# An antibody Fv against a Cohnella cupredoxin domain

The starting design was an antibody Fv, a paired heavy and light variable domain, set against a cupredoxin domain-containing protein from Cohnella.

Target sequence: MAARKWGLTAAVWTMAAALLLAGCGGGEDRKANAPADDSAPSASSAAASDVKAVTIKASNFKFDQPEIRAAKGQTIELTLENEQGNHTLKIDGYEQTVKAGKTISFTADQAGEFEFYCDLMCGTGHADMVGKLIVE

Starting design: VH: QVQLQQSGAELARPGASVKLSCKASGYTFKHQGINWVKQRTGQGLEWIGEINVHRGITYYNEKFKGKATLTADKSSSTAYMQLSSLTSEDSAVYFCTRFRVINKDKNIVIEYWGQGTLVTVSA VL: QAVVTQESALTTSPGETVTLTCRSSTGAVTDNNHPNWVQEKPDHLFTGLIGGTSNREPGVPARFSGSLIGDKAALTITGAQTEDEAIYFCALFLNQQEVFGGGTKLTVL

Computed backbone of the complex, before any changes:
């Protein structure tokens, strides 16, 4: 008598990385599936869904968002758009620089407050183009 | 209510250096640039460079690279300009200024000029 | 190396309208060149008038206005007064630098 299966429920408890794993769900009567040990809960692609996309618009002499908030460990995709003038954006502490029309991606792996500013001489208000990245 | 107060006149010999100061008072914007401008007698104005007093970041007119060095002390709100290897071409009045700044939200920086510092270079 | 050109001298009379111009060697002047106008009176008394093309400093009389006319920045004095006799400098942001014009000596007779 062939026992099925593997295939029916097997995939279910693969990768339930538990790490924490919370085991498979759904065992049916018969064979409990078990062993949590391997049953790490599946590592979801939650990391991909945790990307924070931010677009900052730069004008003379202002960034449209003076503050970016992120959770520690969150990935940030930061785009700079020039509405007026020619600007760049540099983030202290993360050593990230964004040129106009470009997107960078970085992980906010340090908690704290980090200034960002225009790193290209852009005119009389250049020194006043500042904002904060807040990672908590 | 003077906003930018400059150091006194300098008399120097060719080849020497002088260091001019510009103290900002009543100044509340920590990230604003201080600009330096040269005026020779009978001639127009030349922009020398800008320093952000808070961050210490500098930008120079290419003509003045190697001639002028901009520094700042943010604790005293003072900007400095050192002129090195002086020649008679460096004899001028030097101003520190904060240019007017208007942005999309009209966060206005009122333009201020220091009173000027005369530098005379003579043999 | 960019050059900013102004009229060297202009003469007007009280009550007249006079326009000072500011031309760039690099091309047409736009708002991204941040035209700035400053007045010099004796002895080295600099007063900011206009920034960002047309934005008047607080306390500057309404007879002073800034604009772009054709390819140039312009400072217009509508109803000139004898105290307007001064040297007027423009500055433009060109190629990542501030560049001053040679100044216009305005005489009001």

Residues are numbered sequentially along each chain, not by an antibody scheme, and those not marked heavy or light belong to the target. All structures and binding effects here are computed predictions, not experimental findings.

Both chains met the target loop running from D119 to G125. Light Q96 lay against L120, light F93 against M121 through G123, heavy E50 and Y59 against M121, and heavy F99 against T124. On one flank, heavy R55 formed salt bridges with D92 and E115, and heavy H31 touched E115 and V130. On the other, light H34 rested on N60 and F61, while heavy D105 paired with K62. Each round was compared with the incumbent, the best design up to that point.

## Around the M121 loop and F61

Round 1 combined heavy Q32R, heavy Y59W and light F93L. Heavy Q32 had grazed A127, heavy Y59 had packed against M121 and H126 and hydrogen-bonded to the latter, and light F93 had covered M121 through G123. Following these mutations, the target was predicted to be bound worse than by the starting design. The pose shifted and heavy R32 gained a salt bridge to D128, but heavy W59 made no hydrogen bond to H126, and heavy W59, heavy E50 and light L93 all lacked contact with M121. Uncovering that methionine may have outweighed the gains.

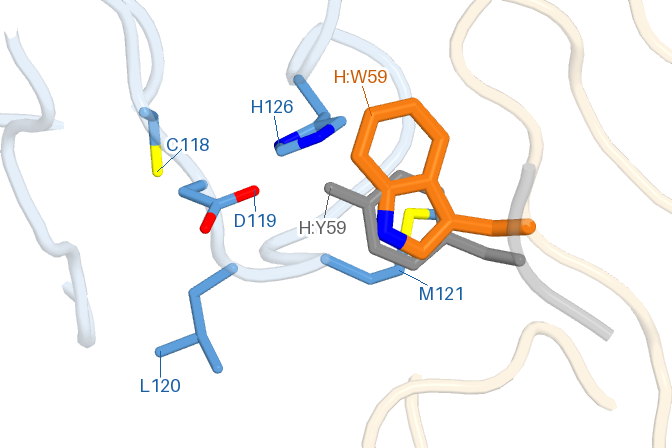
Heavy Y59W near M121 and H126, with the old side chain gray, the new one orange and target residues blue. Each close-up shows one of several predicted models, with close polar atoms joined by dashes; the discussion ignores those that don't recur across predictions.

Round 2 tried light H34Q in CDR-L1, where the histidine had rested on N60 and F61. Compared with the incumbent, it produced tighter predicted binding and was kept. In a shifted pose, the glutamine still packed against F61 and now hydrogen-bonded to the C122 backbone. Its flexible amide probably reached a partner that the rigid ring had missed.

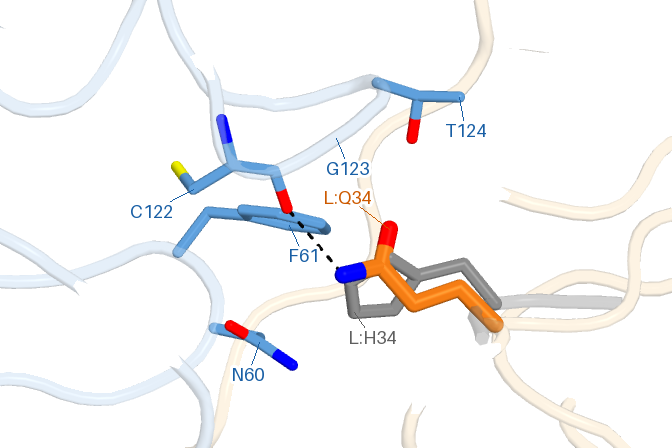
Light H34Q with N60, F61 and C122 through T124.

Round 3 paired heavy F29S, at a position with no steady target contact, with light F93G, at the ring covering M121 through G123. The variant's affinity was estimated to be lower than the incumbent's. The pose moved, and neither new residue held the target. Losing the ring is the likeliest cause, although heavy F29 may also have supported its own loop.

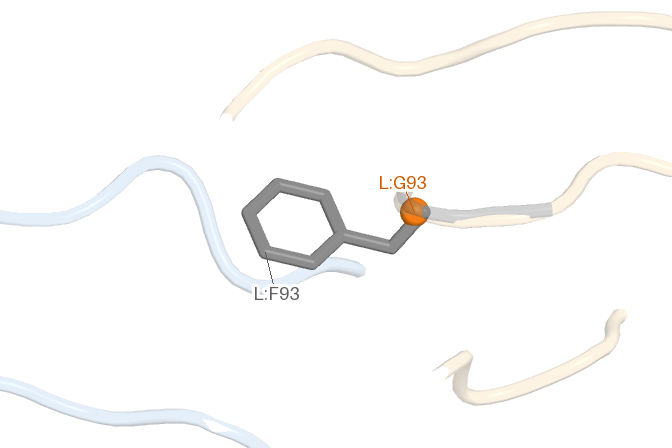
Light F93G, with the old binder laid onto the new pose and no target residue close enough to draw.

Round 4 made light Q34L, replacing the amide that touched F61 and bonded to the C122 backbone. The change seemed to hurt predicted binding. Leucine kept the F61 contact, but its side chain cannot hydrogen-bond. Like histidine, it offered packing alone, which suggests that the backbone bond was glutamine's advantage.

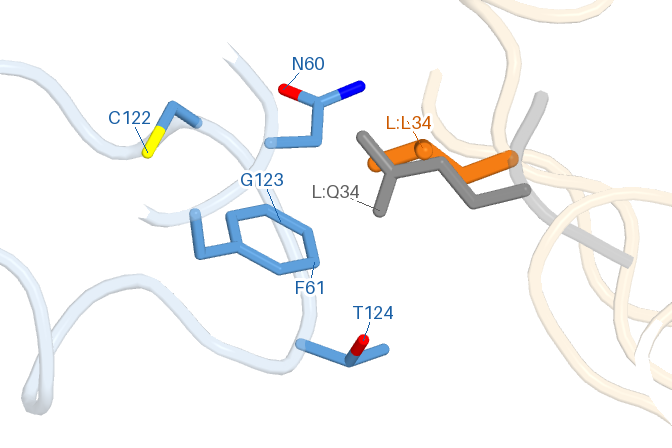
Light Q34L with N60, F61 and C122 through T124.

## The heavy chain at T124, Y117 and A127

Round 5 tested heavy F99Y, at the CDR-H3 ring lying against T124. Modeling suggested that the binder lost affinity. Tyrosine made the same contact, so the contacts do not explain the loss. Perhaps the added hydroxyl was buried without a partner.

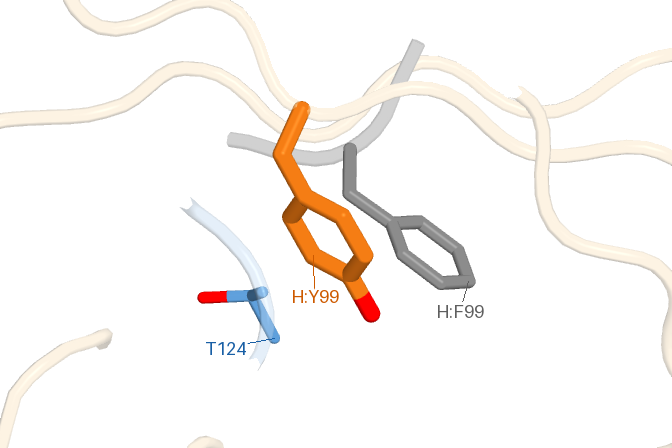
Heavy F99Y beside T124.

Round 6 introduced heavy I57L in CDR-H2, where isoleucine had packed against Y117. With this mutation, recognition of the target was expected to continue about unaltered, and the incumbent stayed. Leucine also reached Y117, so either branched hydrocarbon apparently suited that ring.

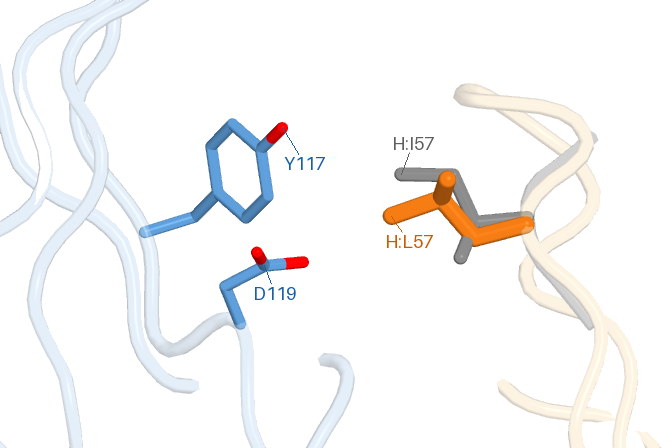
Heavy I57L near Y117 and D119, with the old binder laid onto the new pose.

Round 7 brought together heavy N52R, H54Y and R100P. The old residues had, respectively, packed against A127, hydrogen-bonded to E115 and bonded to T124 through the backbone. Following these mutations, the target was predicted to be bound far worse than by the incumbent. No reliable pose emerged, so new contacts could not be read. Larger side chains may have crowded CDR-H2, or proline, which lacks a backbone NH, may have disturbed CDR-H3.

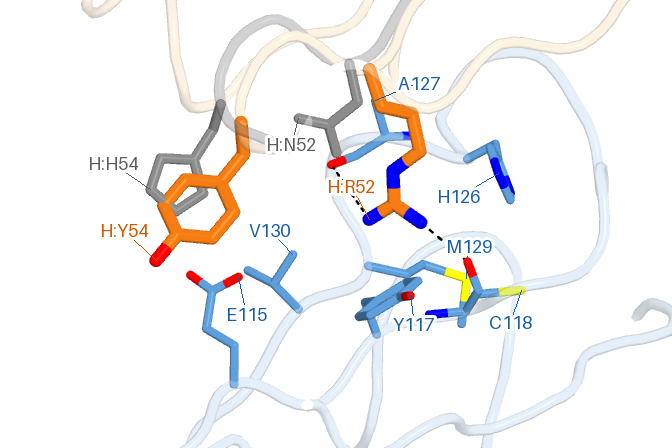
Heavy N52R and H54Y near E115, Y117, H126 and A127.

## The CDR3 loops and their neighbors

Round 8 joined light L94I and E98F in CDR-L3. The leucine had made no steady contact, and the glutamate had only brushed G123 and T124. Together they produced tighter predicted binding than the incumbent, and both were carried forward. Light F98 packed across M121, G123 and T124, while light I94 stayed off the target. An aromatic face plausibly suited this uncharged stretch better than a carboxylate, though neither mutation was tested alone.

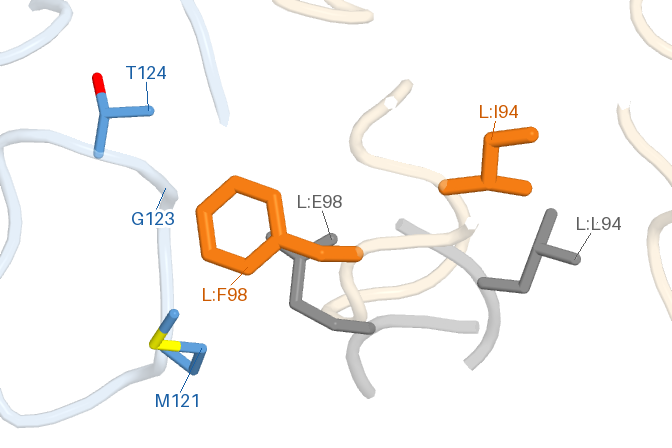
Light E98F and L94I with M121, G123 and T124.

Round 9 combined heavy N52Q, heavy D105S and light Q96N. The old side chains had, in that order, skimmed A127, formed a salt bridge with K62 and packed against L120. The variant's affinity was estimated to be far lower than the incumbent's. Its placement was too uncertain to assign contacts. Removing a charge pair while changing the reach of two amides may have spoiled the fit, but no single cause can be picked out.

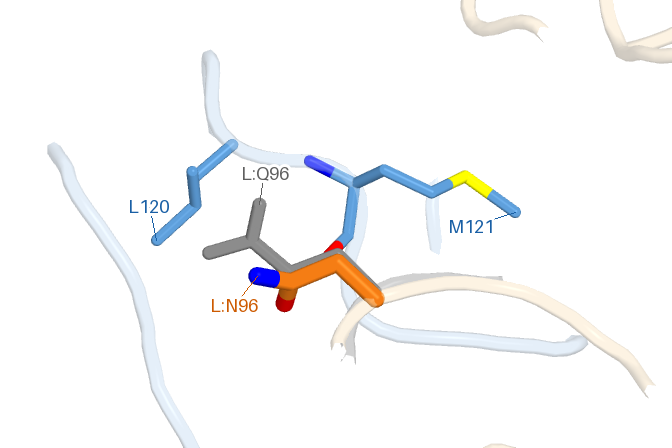
Light Q96N near L120 and M121, with the variant laid onto the earlier design's pose.

Round 10 made heavy R100D, heavy E111W and light D31T, none at a position then in steady contact with the target. The set seemed to help predicted binding and became the incumbent. The new residues made no steady contacts either, leaving the gain unexplained. An indirect effect on loop shape or charge is possible.

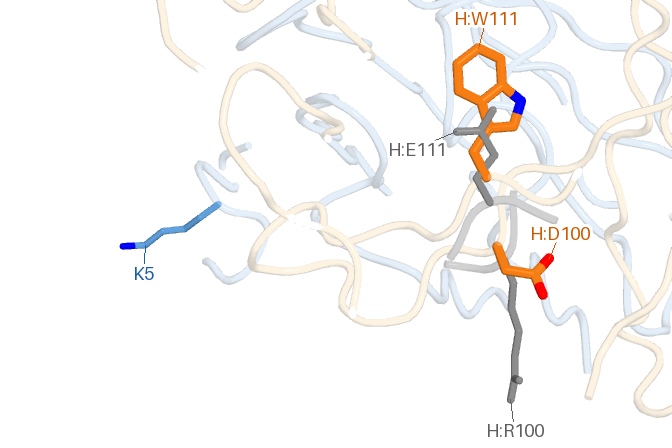
Heavy R100D and E111W, with target residue K5.

## The heavy chain at M121 and the D128 helix

Round 11 tried heavy E50D, N52Y and N107I. Heavy E50 had packed against M121, heavy N52 had lightly touched A127, and heavy N107 had hydrogen-bonded to the N60 backbone. Modeling suggested that the binder lost much of its affinity. In a shifted pose, heavy Y52 lay against H126 and A127, but the shorter heavy D50 hardly reached M121, and heavy I107 lost the N60 bond. Every enlargement of heavy N52 had now accompanied a large predicted loss, hinting at limited room, though other mutations were always present.

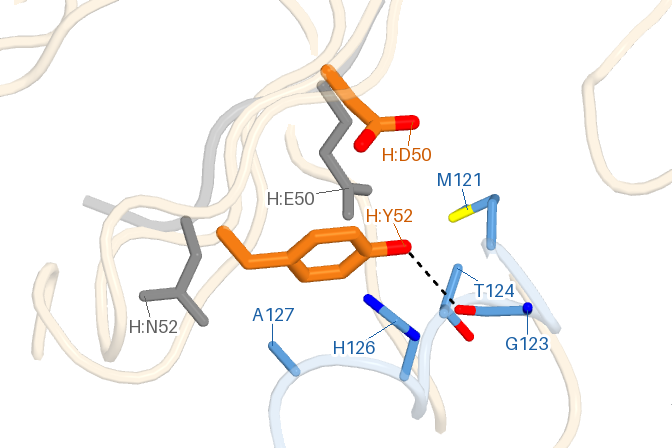
Heavy N52Y and E50D near M121, H126 and A127, with the old binder laid onto the new pose.

Round 12 paired heavy E50I with heavy K104R. The glutamate had rested on M121, while the lysine had held D128 through packing, a backbone hydrogen bond and a salt bridge. With these mutations, recognition was expected to deteriorate relative to the incumbent. The pose shifted, and although heavy I50 still touched M121 and heavy R104 still touched D128, the salt bridge was gone. That loss may explain the result, as could removing the charge at heavy 50.

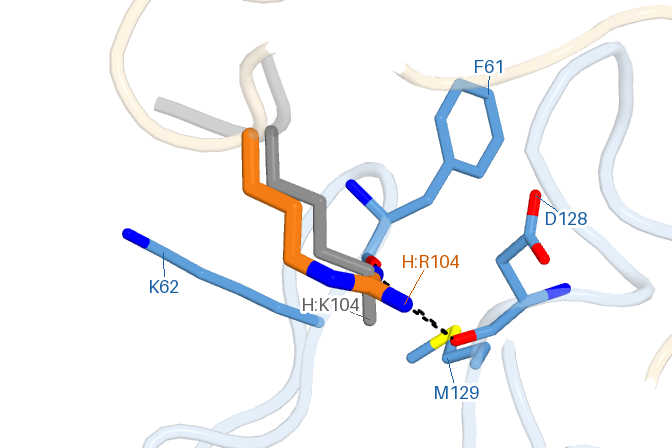
Heavy K104R with F61, K62, D128 and M129.

Round 13 introduced heavy N107S and I108K. The asparagine had bonded to the N60 backbone, and the isoleucine had no steady contact. Following these mutations, the target was predicted to be bound better than by the incumbent, and both were kept. Neither new residue engaged the target. Instead, heavy K106 packed against F61 and gained a salt bridge and backbone hydrogen bond to D128, while heavy K104 loosened its hold there and heavy D105 lost K62. CDR-H3 had apparently rearranged to present a better-placed lysine.

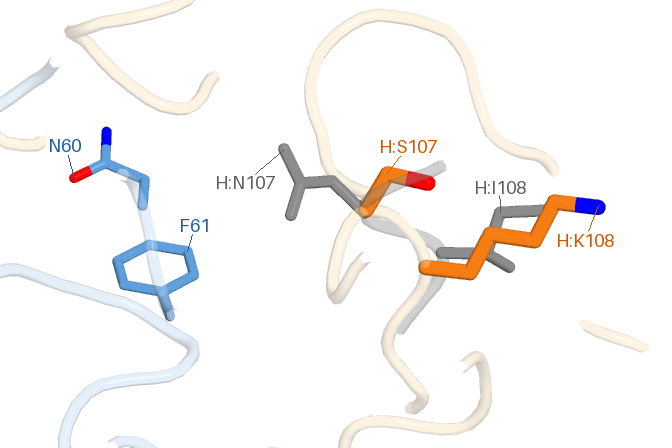
Heavy N107S and I108K near N60 and F61.

Round 14 tested heavy Y59L. The tyrosine had packed against M121 and H126 and hydrogen-bonded to D119 and H126. Compared with the incumbent, the mutation produced looser predicted binding. Leucine preserved the packing but neither hydrogen bond. Together with the tryptophan of round 1, this suggests that the position benefited from tyrosine's hydroxyl.

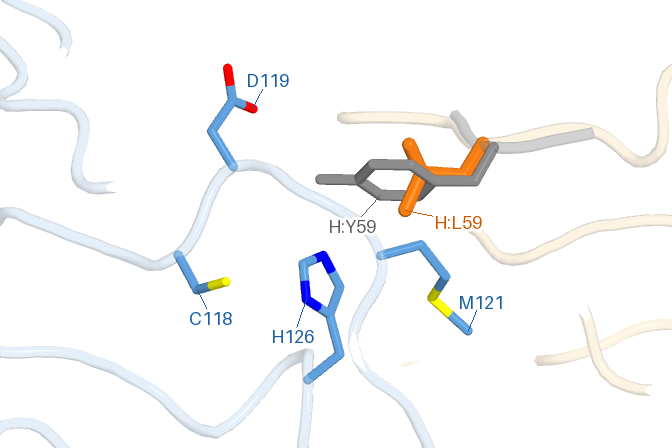
Heavy Y59L with D119, M121 and H126.

## The whole interface

The best design came from round 13. It carried light D31T, H34Q, L94I and E98F, with heavy R100D, N107S, I108K and E111W. It was predicted to bind far better than the start, with a confidently modeled interface.

Final design: VH: QVQLQQSGAELARPGASVKLSCKASGYTFKHQGINWVKQRTGQGLEWIGEINVHRGITYYNEKFKGKATLTADKSSSTAYMQLSSLTSEDSAVYFCTRFDVINKDKSKVIWYWGQGTLVTVSA VL: QAVVTQESALTTSPGETVTLTCRSSTGAVTTNNQPNWVQEKPDHLFTGLIGGTSNREPGVPARFSGSLIGDKAALTITGAQTEDEAIYFCALFINQQFVFGGGTKLTVL

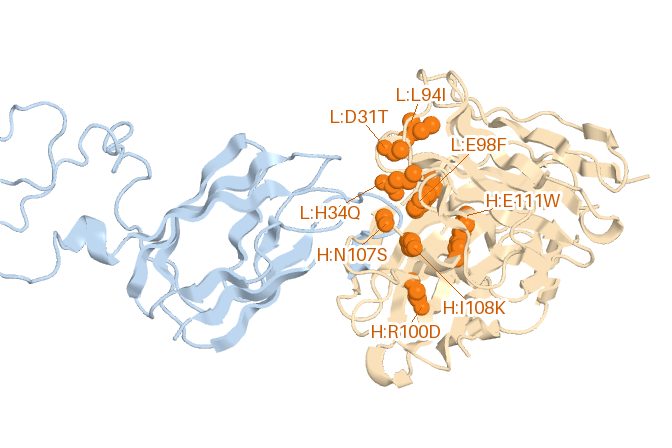
The final complex, with the target pale blue, the binder pale orange and side chains that differ from the start as orange spheres.

## What this target wants

The predictions favor aromatic cover over M121 through T124, supplied by phenylalanines at light 93, light 98 and heavy 99. Beside that patch, they favor side chains that both pack and hydrogen-bond: glutamine at light 34 for F61 and the loop backbone, and tyrosine at heavy 59 for M121, D119 and H126. Either isoleucine or leucine at heavy 57 suited Y117.

Around the edge, the best model placed positive charges against the target's acids, with heavy K106 at D128, heavy R55 at D92 and E115, and heavy K30 at E115. It also kept heavy E50 on M121 and light Q96 on L120.

The predictions argue against leucine at light 34 or heavy 59, and against a hydroxyl on heavy F99. Less certainly, because these mutations came in groups, they discourage shrinking light F93, replacing heavy E50 or enlarging heavy N52.